The target was an archaeal inorganic pyrophosphatase, an enzyme that splits pyrophosphate into phosphate. The site lay mainly along an acid-rich helix near its C-terminus and the strand just before it.

Target sequence: MNYHDIDIGENVPEIFRAVIEIPRESRNKYEMHDELLILDRVLHSSLTYPTNYGFIPQTQAKDGDALDILVWSRFPLDPRCVVTVRPLGMLKMRDEQGEDNKILAVPYNDPFFEDTVDIEDVQEGFLKEMTQFFKRYKELEEGKTTTVEGWFPKEVAKEYLLDAMERYNELKNR

Starting binder, a 75-residue minibinder: KDIDDYTPEEQKLTKEVVRIYRKYRKRILAAKSDEERERLYREAEEEIRRAGIPDDFPGWFYLDPLKILIRRLRR

Predicted starting complex, target first:
Amino acid sequence: MNYHDIDIGENVPEIFRAVIEIPRESRNKYEMHDELLILDRVLHSSLTYPTNYGFIPQTQAKDGDALDILVWSRFPLDPRCVVTVRPLGMLKMRDEQGEDNKILAVPYNDPFFEDTVDIEDVQEGFLKEMTQFFKRYKELEEGKTTTVEGWFPKEVAKEYLLDAMERYNELKNR
Amino acid sequence: KDIDDYTPEEQKLTKEVVRIYRKYRKRILAAKSDEERERLYREAEEEIRRAGIPDDFPGWFYLDPLKILIRRLRR
């Protein structure tokens, strides 16, 4: 079973599925390769992932990989967890290989997030924590750079998600 | 440019670009032809320019999701 091909859901881009690779607060950078969970590396810094981190199935970003997602939950989610989410916004960033944007989302029906519906509802301190993480998590690695360009509202996240789905579907039909 | 490098003036400009983006997104969704959507895109671009947004300001990134939307609606 390839987790990248599981059904994204019926109500995209309002509600969709994400596959978790890395639990929040982890220093272990896990990656899914088909059904295998591979430890890519332990992060060199004391920084930990501020949210759960993974990918959106049935998508392809411009770099050829599935579109990345940050899933904000109260507690860590286990790797391989398939979670149904709704988007809050998008982190626009670049790395040494180009565009590296990430959707920010929450579990779609968790009462804790009832009043969190767009990027404006995310506390400034949390946005700063996530920004700092992505600016610095590869800082000690030779030849790697990151630039965090900003946080964008959910309308932008939805448009980028639909674009990534279209790209995935075009490859499947060739 | 990193988000940390923005001055208070640049942050204010960003809010204005978001307002323009949201306005034209609604209009593009409501438009009935590809020609009208292309005209609305050009109007969005002009409105951003009239608001005094510098040509090199990262807020111009908000035109990208409008292009994506127009391309998707053309299908």
């Amino acid at each position: 079973m390839n987790y990248h091909d599981i059904d994204i859901g019926e109500n995209v881009p309002e509600i969709f599925r994400a596959v978790i690779e890395i639990p929040r607060e982890s220093r272990n950078k896990y990656e899914m390769h088909d059904e295998l969970l591979i430890l890519d590396r332990v992060l060199h810094s004391s920084l930990t992932y501020p949210t759960n981190y993974g990918f959106i199935p049935q998508t392809q970003a411009k770099d050829g990989d599935a579109l990345d997602i940050l899933v904000w939950s109260r507690f860590p989610l286990d790797p391989r967890c398939v979670v149904t989410v709704r988007p809050l916004g998008m982190l626009k960033m670049r790395d040494e290989q180009g565009e590296d944007n990430k959707i920010l989302a929450v579990p779609y029906n968790d009462p804790f997030f009832e009043d969190t519906v767009d990027i404006e509802d995310v506390q400034e301190g949390f946005l700063k924590e996530m920004t700092q993480f992505f600016k610095r998590y590869k800082e000690l690695e030779e030849g790697k750079t990151t630039t965090v360009e900003g946080w964008f509202p959910k309308e932008v996240a939805k448009e980028y998600l639909l674009d990534a789905m279209e790209r995935y579907n075009e490859l499947k039909n060739r | 440019k990193d988000i940390d490098d923005y001055t208070p003036e640049e942050q204010k400009l960003t809010k204005e670009v978001v307002r323009i983006y949201r306005k034209y997104r609604k209009r593009i969704l409501a438009a009935k032809s590809d020609e009208e959507r292309e005209r609305l895109y050009r109007e969005a671009e002009e409105e951003i320019r009239r608001a005094g947004i510098p040509d090199d300001f990262p807020g111009w990134f908000y035109l990208d999701p409008l292009k994506i939307l127009i391309r998707r609606l053309r299908r």

All structures and effects on binding described here were computed, not measured. Residues numbered up to 75 are the binder's, and higher numbers are the target's. Each mutant was made from the working design, the best so far, and compared with it.

The first mutant was Arg25Ile, in the binder's first helix, where arginine rested against Glu155. Basically, it pushed predicted binding sharply downward. No reliable pose emerged, perhaps because this acidic edge suits a positive side chain more than a greasy one.

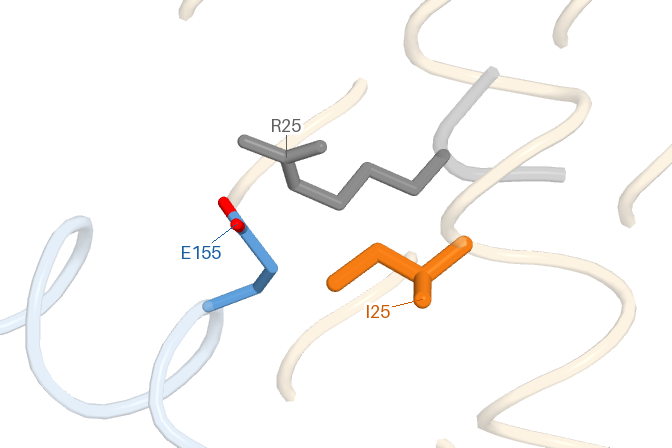
Arg25Ile beside Glu155, with the old side chain gray, the new one orange and target residues blue. These views use one predicted model apiece and draw its polar contacts as dashes; the text counts only contacts that most of the models share.

Ile68Glu + Arg72Gln altered the third helix, where Ile68 touched Glu159, Tyr160 and Asp163, and Arg72 formed a salt bridge with Glu159 and touched Leu162. With both changes, the modelled binder appeared to bind far less tightly. Its placement became uncertain. Adding an acid and removing a base could each be costly opposite so many carboxylates.

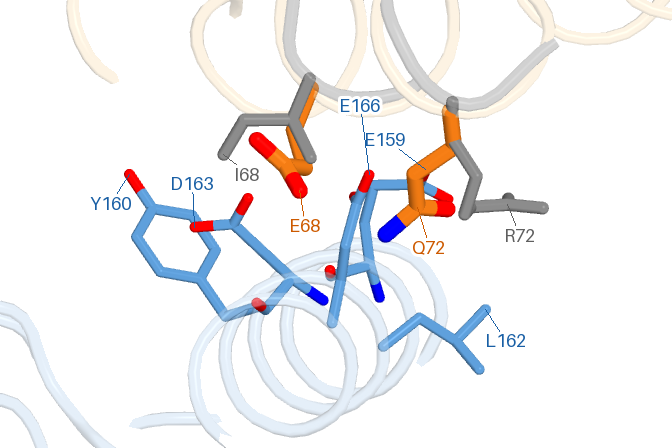
Ile68Glu + Arg72Gln laid onto the earlier pose, with Glu159, Tyr160, Leu162, Asp163 and Glu166.

Arg22Trp replaced an arginine that touched Pro153 and made salt bridges with Asp118, Glu120 and Glu155. Against the working design, it was predicted to bind about equally and was not kept. Tryptophan lay against Pro153 and Glu155, while Arg25 gained a salt bridge with Glu159, possibly offsetting the lost ones.

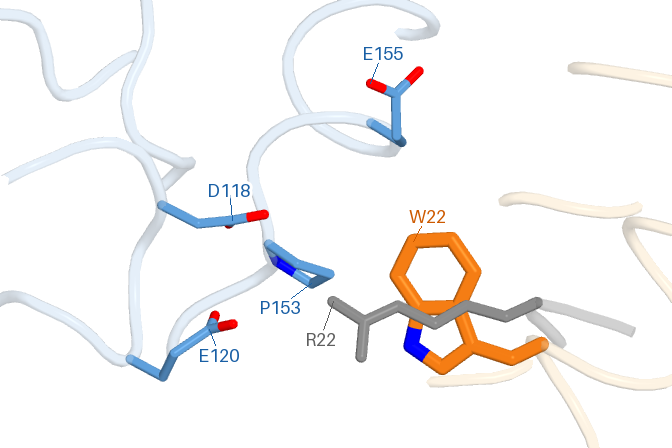
Arg22Trp with Asp118, Glu120, Pro153 and Glu155.

Leu69Phe enlarged a side chain resting on Glu159. It pushed expected binding steeply downward, leaving no dependable pose. A rigid ring may not fit between the two helices.

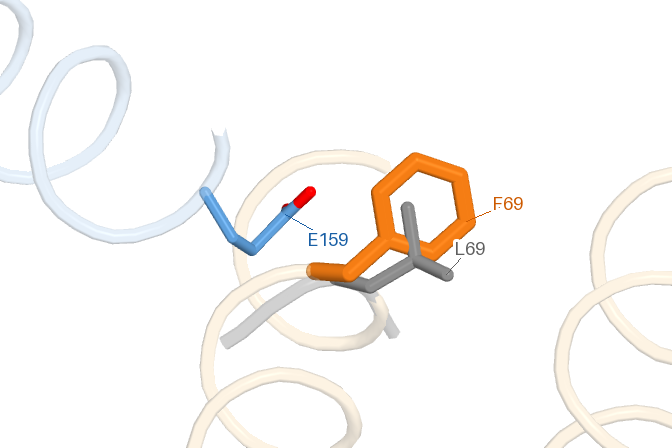
Leu69Phe laid onto the earlier pose, beside Glu159.

Pro65Lys changed a proline nestled against Val156, Glu159 and Tyr160. With lysine, the binder appeared in the prediction to bind much less tightly. It could not be placed with confidence. Despite the nearby acid, this largely nonpolar spot probably suits a long, charged side chain poorly.

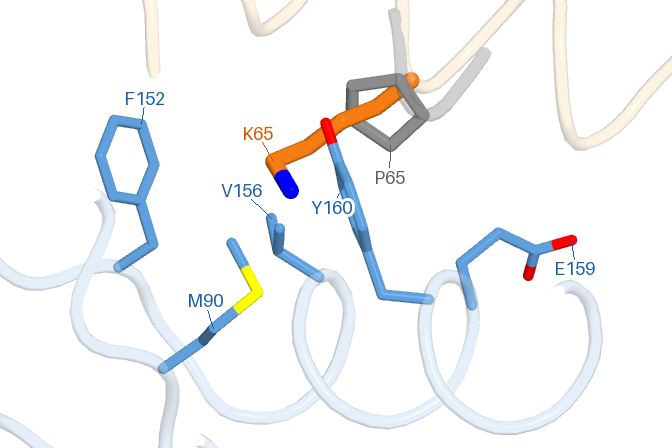
Pro65Lys laid onto the earlier pose, with Met90, Phe152, Val156, Glu159 and Tyr160.

Tyr62Ile removed a ring that touched Phe152, Pro153 and Val156. The result was predicted to be a far better binder and became the working design. Isoleucine touched only Phe152, but Val18 now reached Phe152 and Pro153, suggesting that the tyrosine had kept the first helix from settling in.

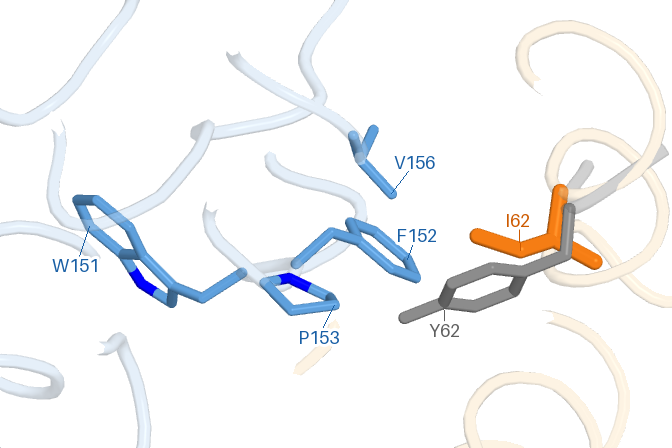
Tyr62Ile with Trp151, Phe152, Pro153 and Val156.

Next came Phe61Leu + Arg72Lys. Phe61 sat among Met90, Lys92, Phe152, Val156 and Tyr160, and Arg72 still paired with Glu159. The changes drove predicted binding far downward, with no trustworthy pose. Leucine may underfill the pocket, or lysine may imitate arginine poorly, but the pair could not separate these possibilities.

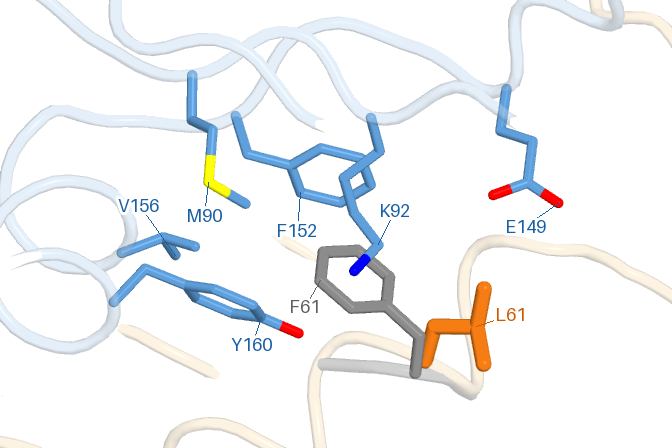
Phe61Leu with Met90, Lys92, Glu149, Phe152, Val156 and Tyr160.

In Pro65Val + Ile68Leu, the proline had touched Val156, Glu159 and Tyr160, and the isoleucine Glu159 and Asp163. With these changes, the modelled binder appeared to bind more tightly, and both were carried forward. Val65 kept Val156 and Glu159, Leu68 kept isoleucine's partners, and Pro58 reached Glu149. Valine restores a backbone NH and leucine favors helices, so a steadier helix is plausible, though neither change was tried alone.

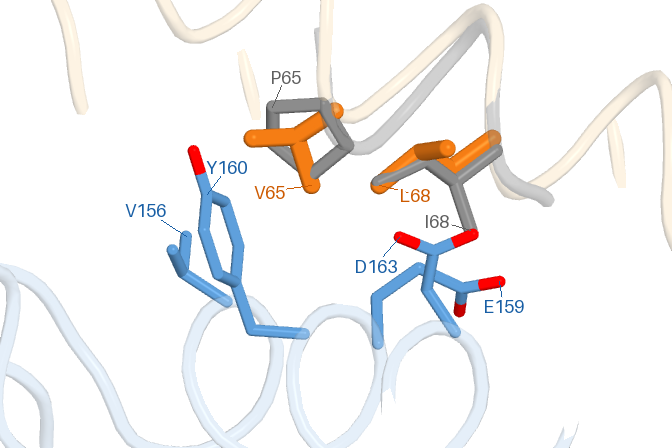
Pro65Val + Ile68Leu with Val156, Glu159, Tyr160 and Asp163.

Ile62Ala trimmed a side chain that touched Phe152. Predicted binding was about the same as the working design's, so isoleucine stayed. Alanine only grazed Phe152, which suggested that the earlier gain came mostly from removing tyrosine's bulk.

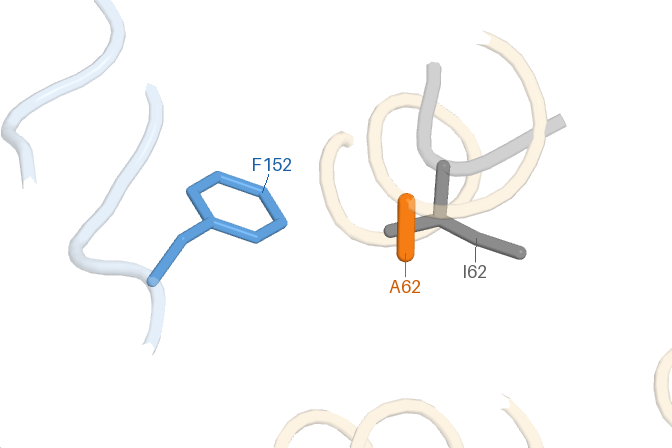
Ile62Ala beside Phe152.

Tyr21Met + Arg72Trp replaced a first-helix tyrosine lying against Glu155 and Val156, along with the arginine paired with Glu159. Together they sent computed binding sharply downward, and no convincing pose remained. Tryptophan cannot form the salt bridge, but losing the tyrosine may also have mattered.

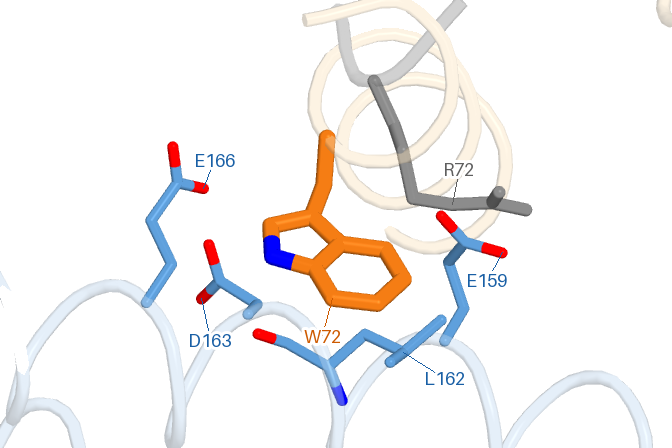
Arg72Trp laid onto the earlier pose, with Glu159, Leu162, Asp163 and Glu166.

Leu69Glu changed a residue that met Glu159 through packing and a backbone hydrogen bond. With it, the modelled binder appeared to bind about as tightly, and leucine was retained. Glutamate still leaned on Glu159 despite their like charges, while contacts shifted in the binder's N-terminal loop. Its flexibility may let it fit where phenylalanine apparently could not.

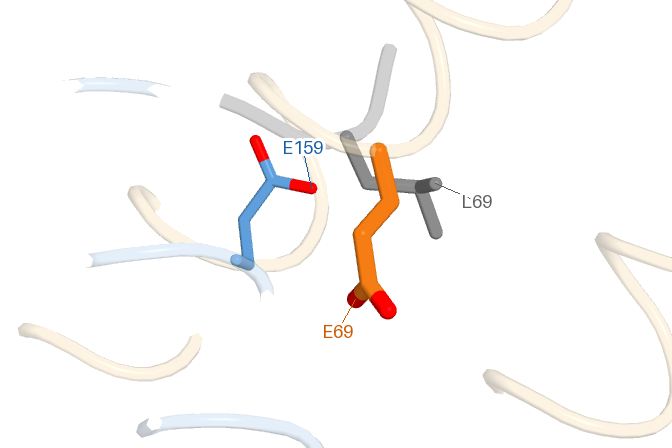
Leu69Glu beside Glu159.

Ile3Tyr fell in that loop, where isoleucine made a backbone hydrogen bond with Val148. It was predicted to make a better binder and joined the working design. Tyr3 merely brushed Thr147, Val148 and Glu149, and Asp2 lost its contacts, but Tyr6 gained Thr131 and Trp151. The benefit probably came indirectly, through rearrangement of the loop.

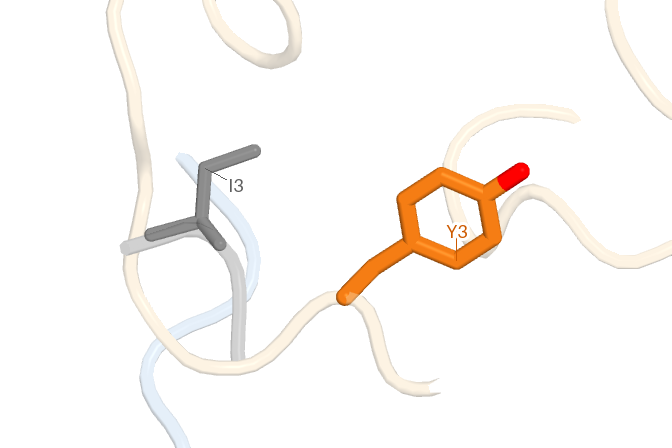
Ile3Tyr with the old binder laid onto the new pose, and no target residue close enough to draw.

Arg72Tyr changed only the arginine that paired with Glu159 and touched Leu162. Basically, it pushed predicted binding a long way down. Tyrosine scarcely reached Leu162, and Tyr6 lost Thr131 and Trp151. New salt bridges from Asp2 and Arg25 apparently could not replace the one at position 72.

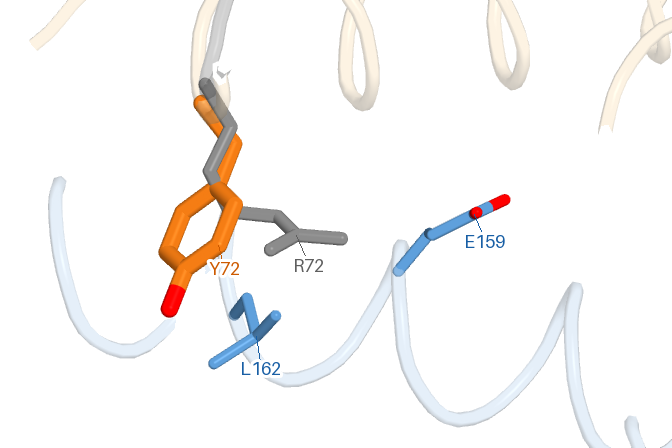
Arg72Tyr with Glu159 and Leu162.

Phe61Tyr added a hydroxyl to the ring sitting among Met90, Lys92, Phe152, Val156 and Tyr160. With it, the binder was expected to bind less tightly. The ring lost Val156 and Tyr160, and Thr14 and Val18 came away from Phe152. Accommodating the polar group may have displaced the ring.

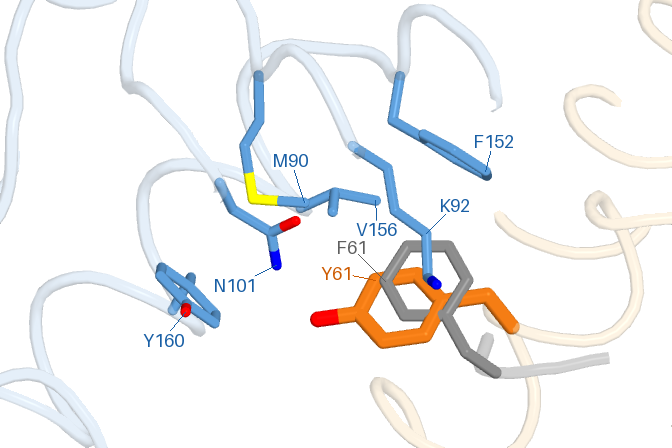
Phe61Tyr with Met90, Lys92, Asn101, Phe152, Val156 and Tyr160.

Tyr3Asn + Arg72Tyr combined a change at the lightly touching loop tyrosine with one at Glu159's salt-bridge partner. Against the working design, the prediction was a poorer binder. Asn3 grazed Lys135 and Arg136, while Tyr72 touched Leu162 and hydrogen-bonded to the backbone of Asp163. That bond and new Asp5 contacts may explain why the drop was smaller than with Arg72Tyr alone.

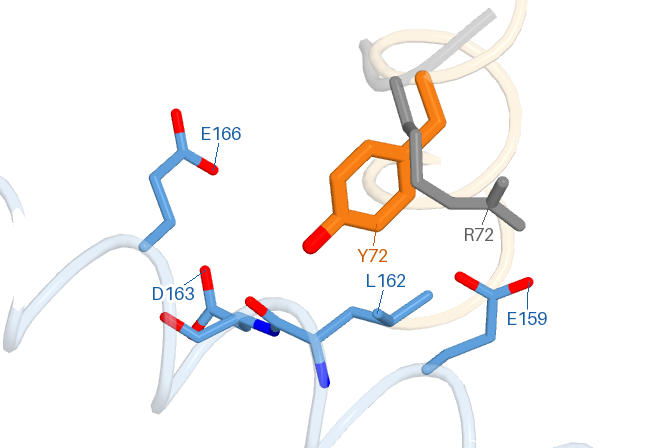
Arg72Tyr with Glu159, Leu162, Asp163 and Glu166.

Tyr6Leu + Val65Leu replaced a loop ring touching Thr131, Gly150 and Trp151, and the valine against Val156 and Glu159. The pair pushed modelled binding downward. Leu6 met Thr131 and Lys135, and Leu65 kept valine's partners, but Ile62, Leu68 and Leu69 lost packing contacts. Either the missing ring or extra bulk at 65 could be responsible.

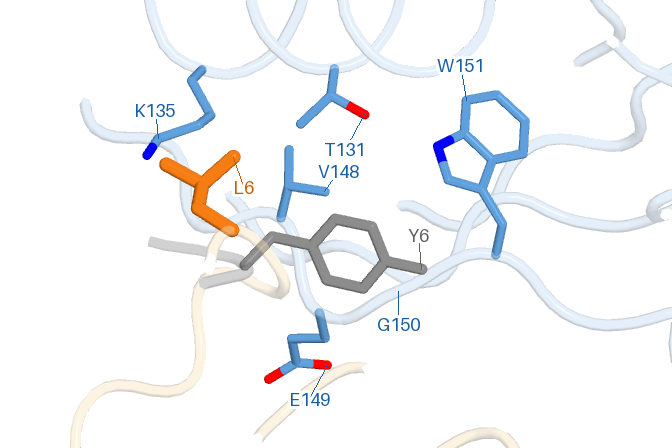
Tyr6Leu with Thr131, Lys135, Val148, Glu149, Gly150 and Trp151.

Phe61Trp enlarged the ring in the pocket of Met90, Lys92, Phe152, Val156 and Tyr160. With tryptophan, the binder appeared in the prediction to bind less tightly. It lost Met90, and Tyr6 and Pro58 lost contacts too, although Asp2 regained some. The larger ring probably fitted less well.

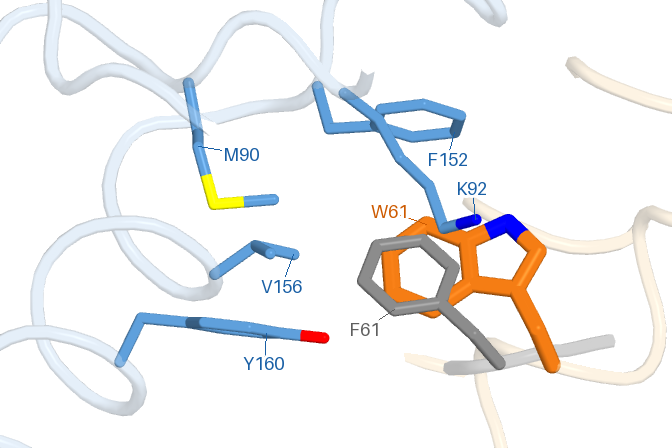
Phe61Trp with Met90, Lys92, Phe152, Val156 and Tyr160.

The best design overall carried Ile3Tyr + Tyr62Ile + Pro65Val + Ile68Leu. It had a confidently modelled interface and was predicted to bind far better than the starting binder.

Final sequence: KDYDDYTPEEQKLTKEVVRIYRKYRKRILAAKSDEERERLYREAEEEIRRAGIPDDFPGWFILDVLKLLIRRLRR

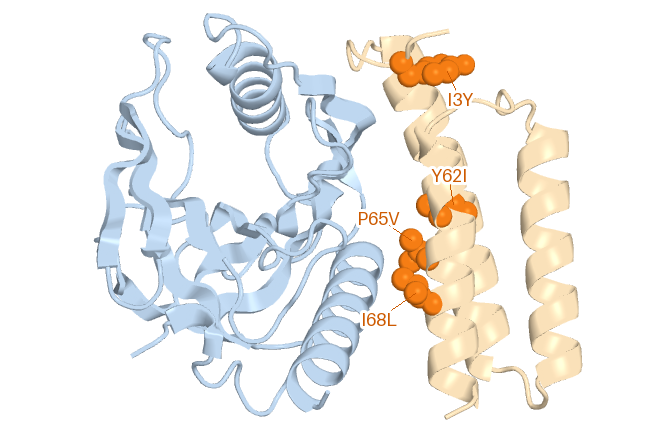
The final complex, with the target pale blue, the binder pale orange and side chains that differ from the start as orange spheres.

For this target, the predictions favor a snug nonpolar center bordered by positive charge. Phenylalanine suits position 61, in the pocket around Phe152, better than tyrosine or tryptophan. Position 62 favors isoleucine or alanine over tyrosine, apparently leaving room for Val18. Valine at 65 and leucine at 68 are favored as a pair, and tyrosine at 3 seems to help Tyr6 settle against Trp151.

Along the acidic helix, the predictions favor arginine at 25, beside Glu155, and at 72, paired with Glu159. Arg71 and Arg75 also formed salt bridges, with Asp163 and Glu166, but were never varied, while Arg22 could give way to tryptophan with little predicted effect. The main things to avoid are isoleucine at 25, lysine at 65, phenylalanine at 69 and the loss of arginine at 72.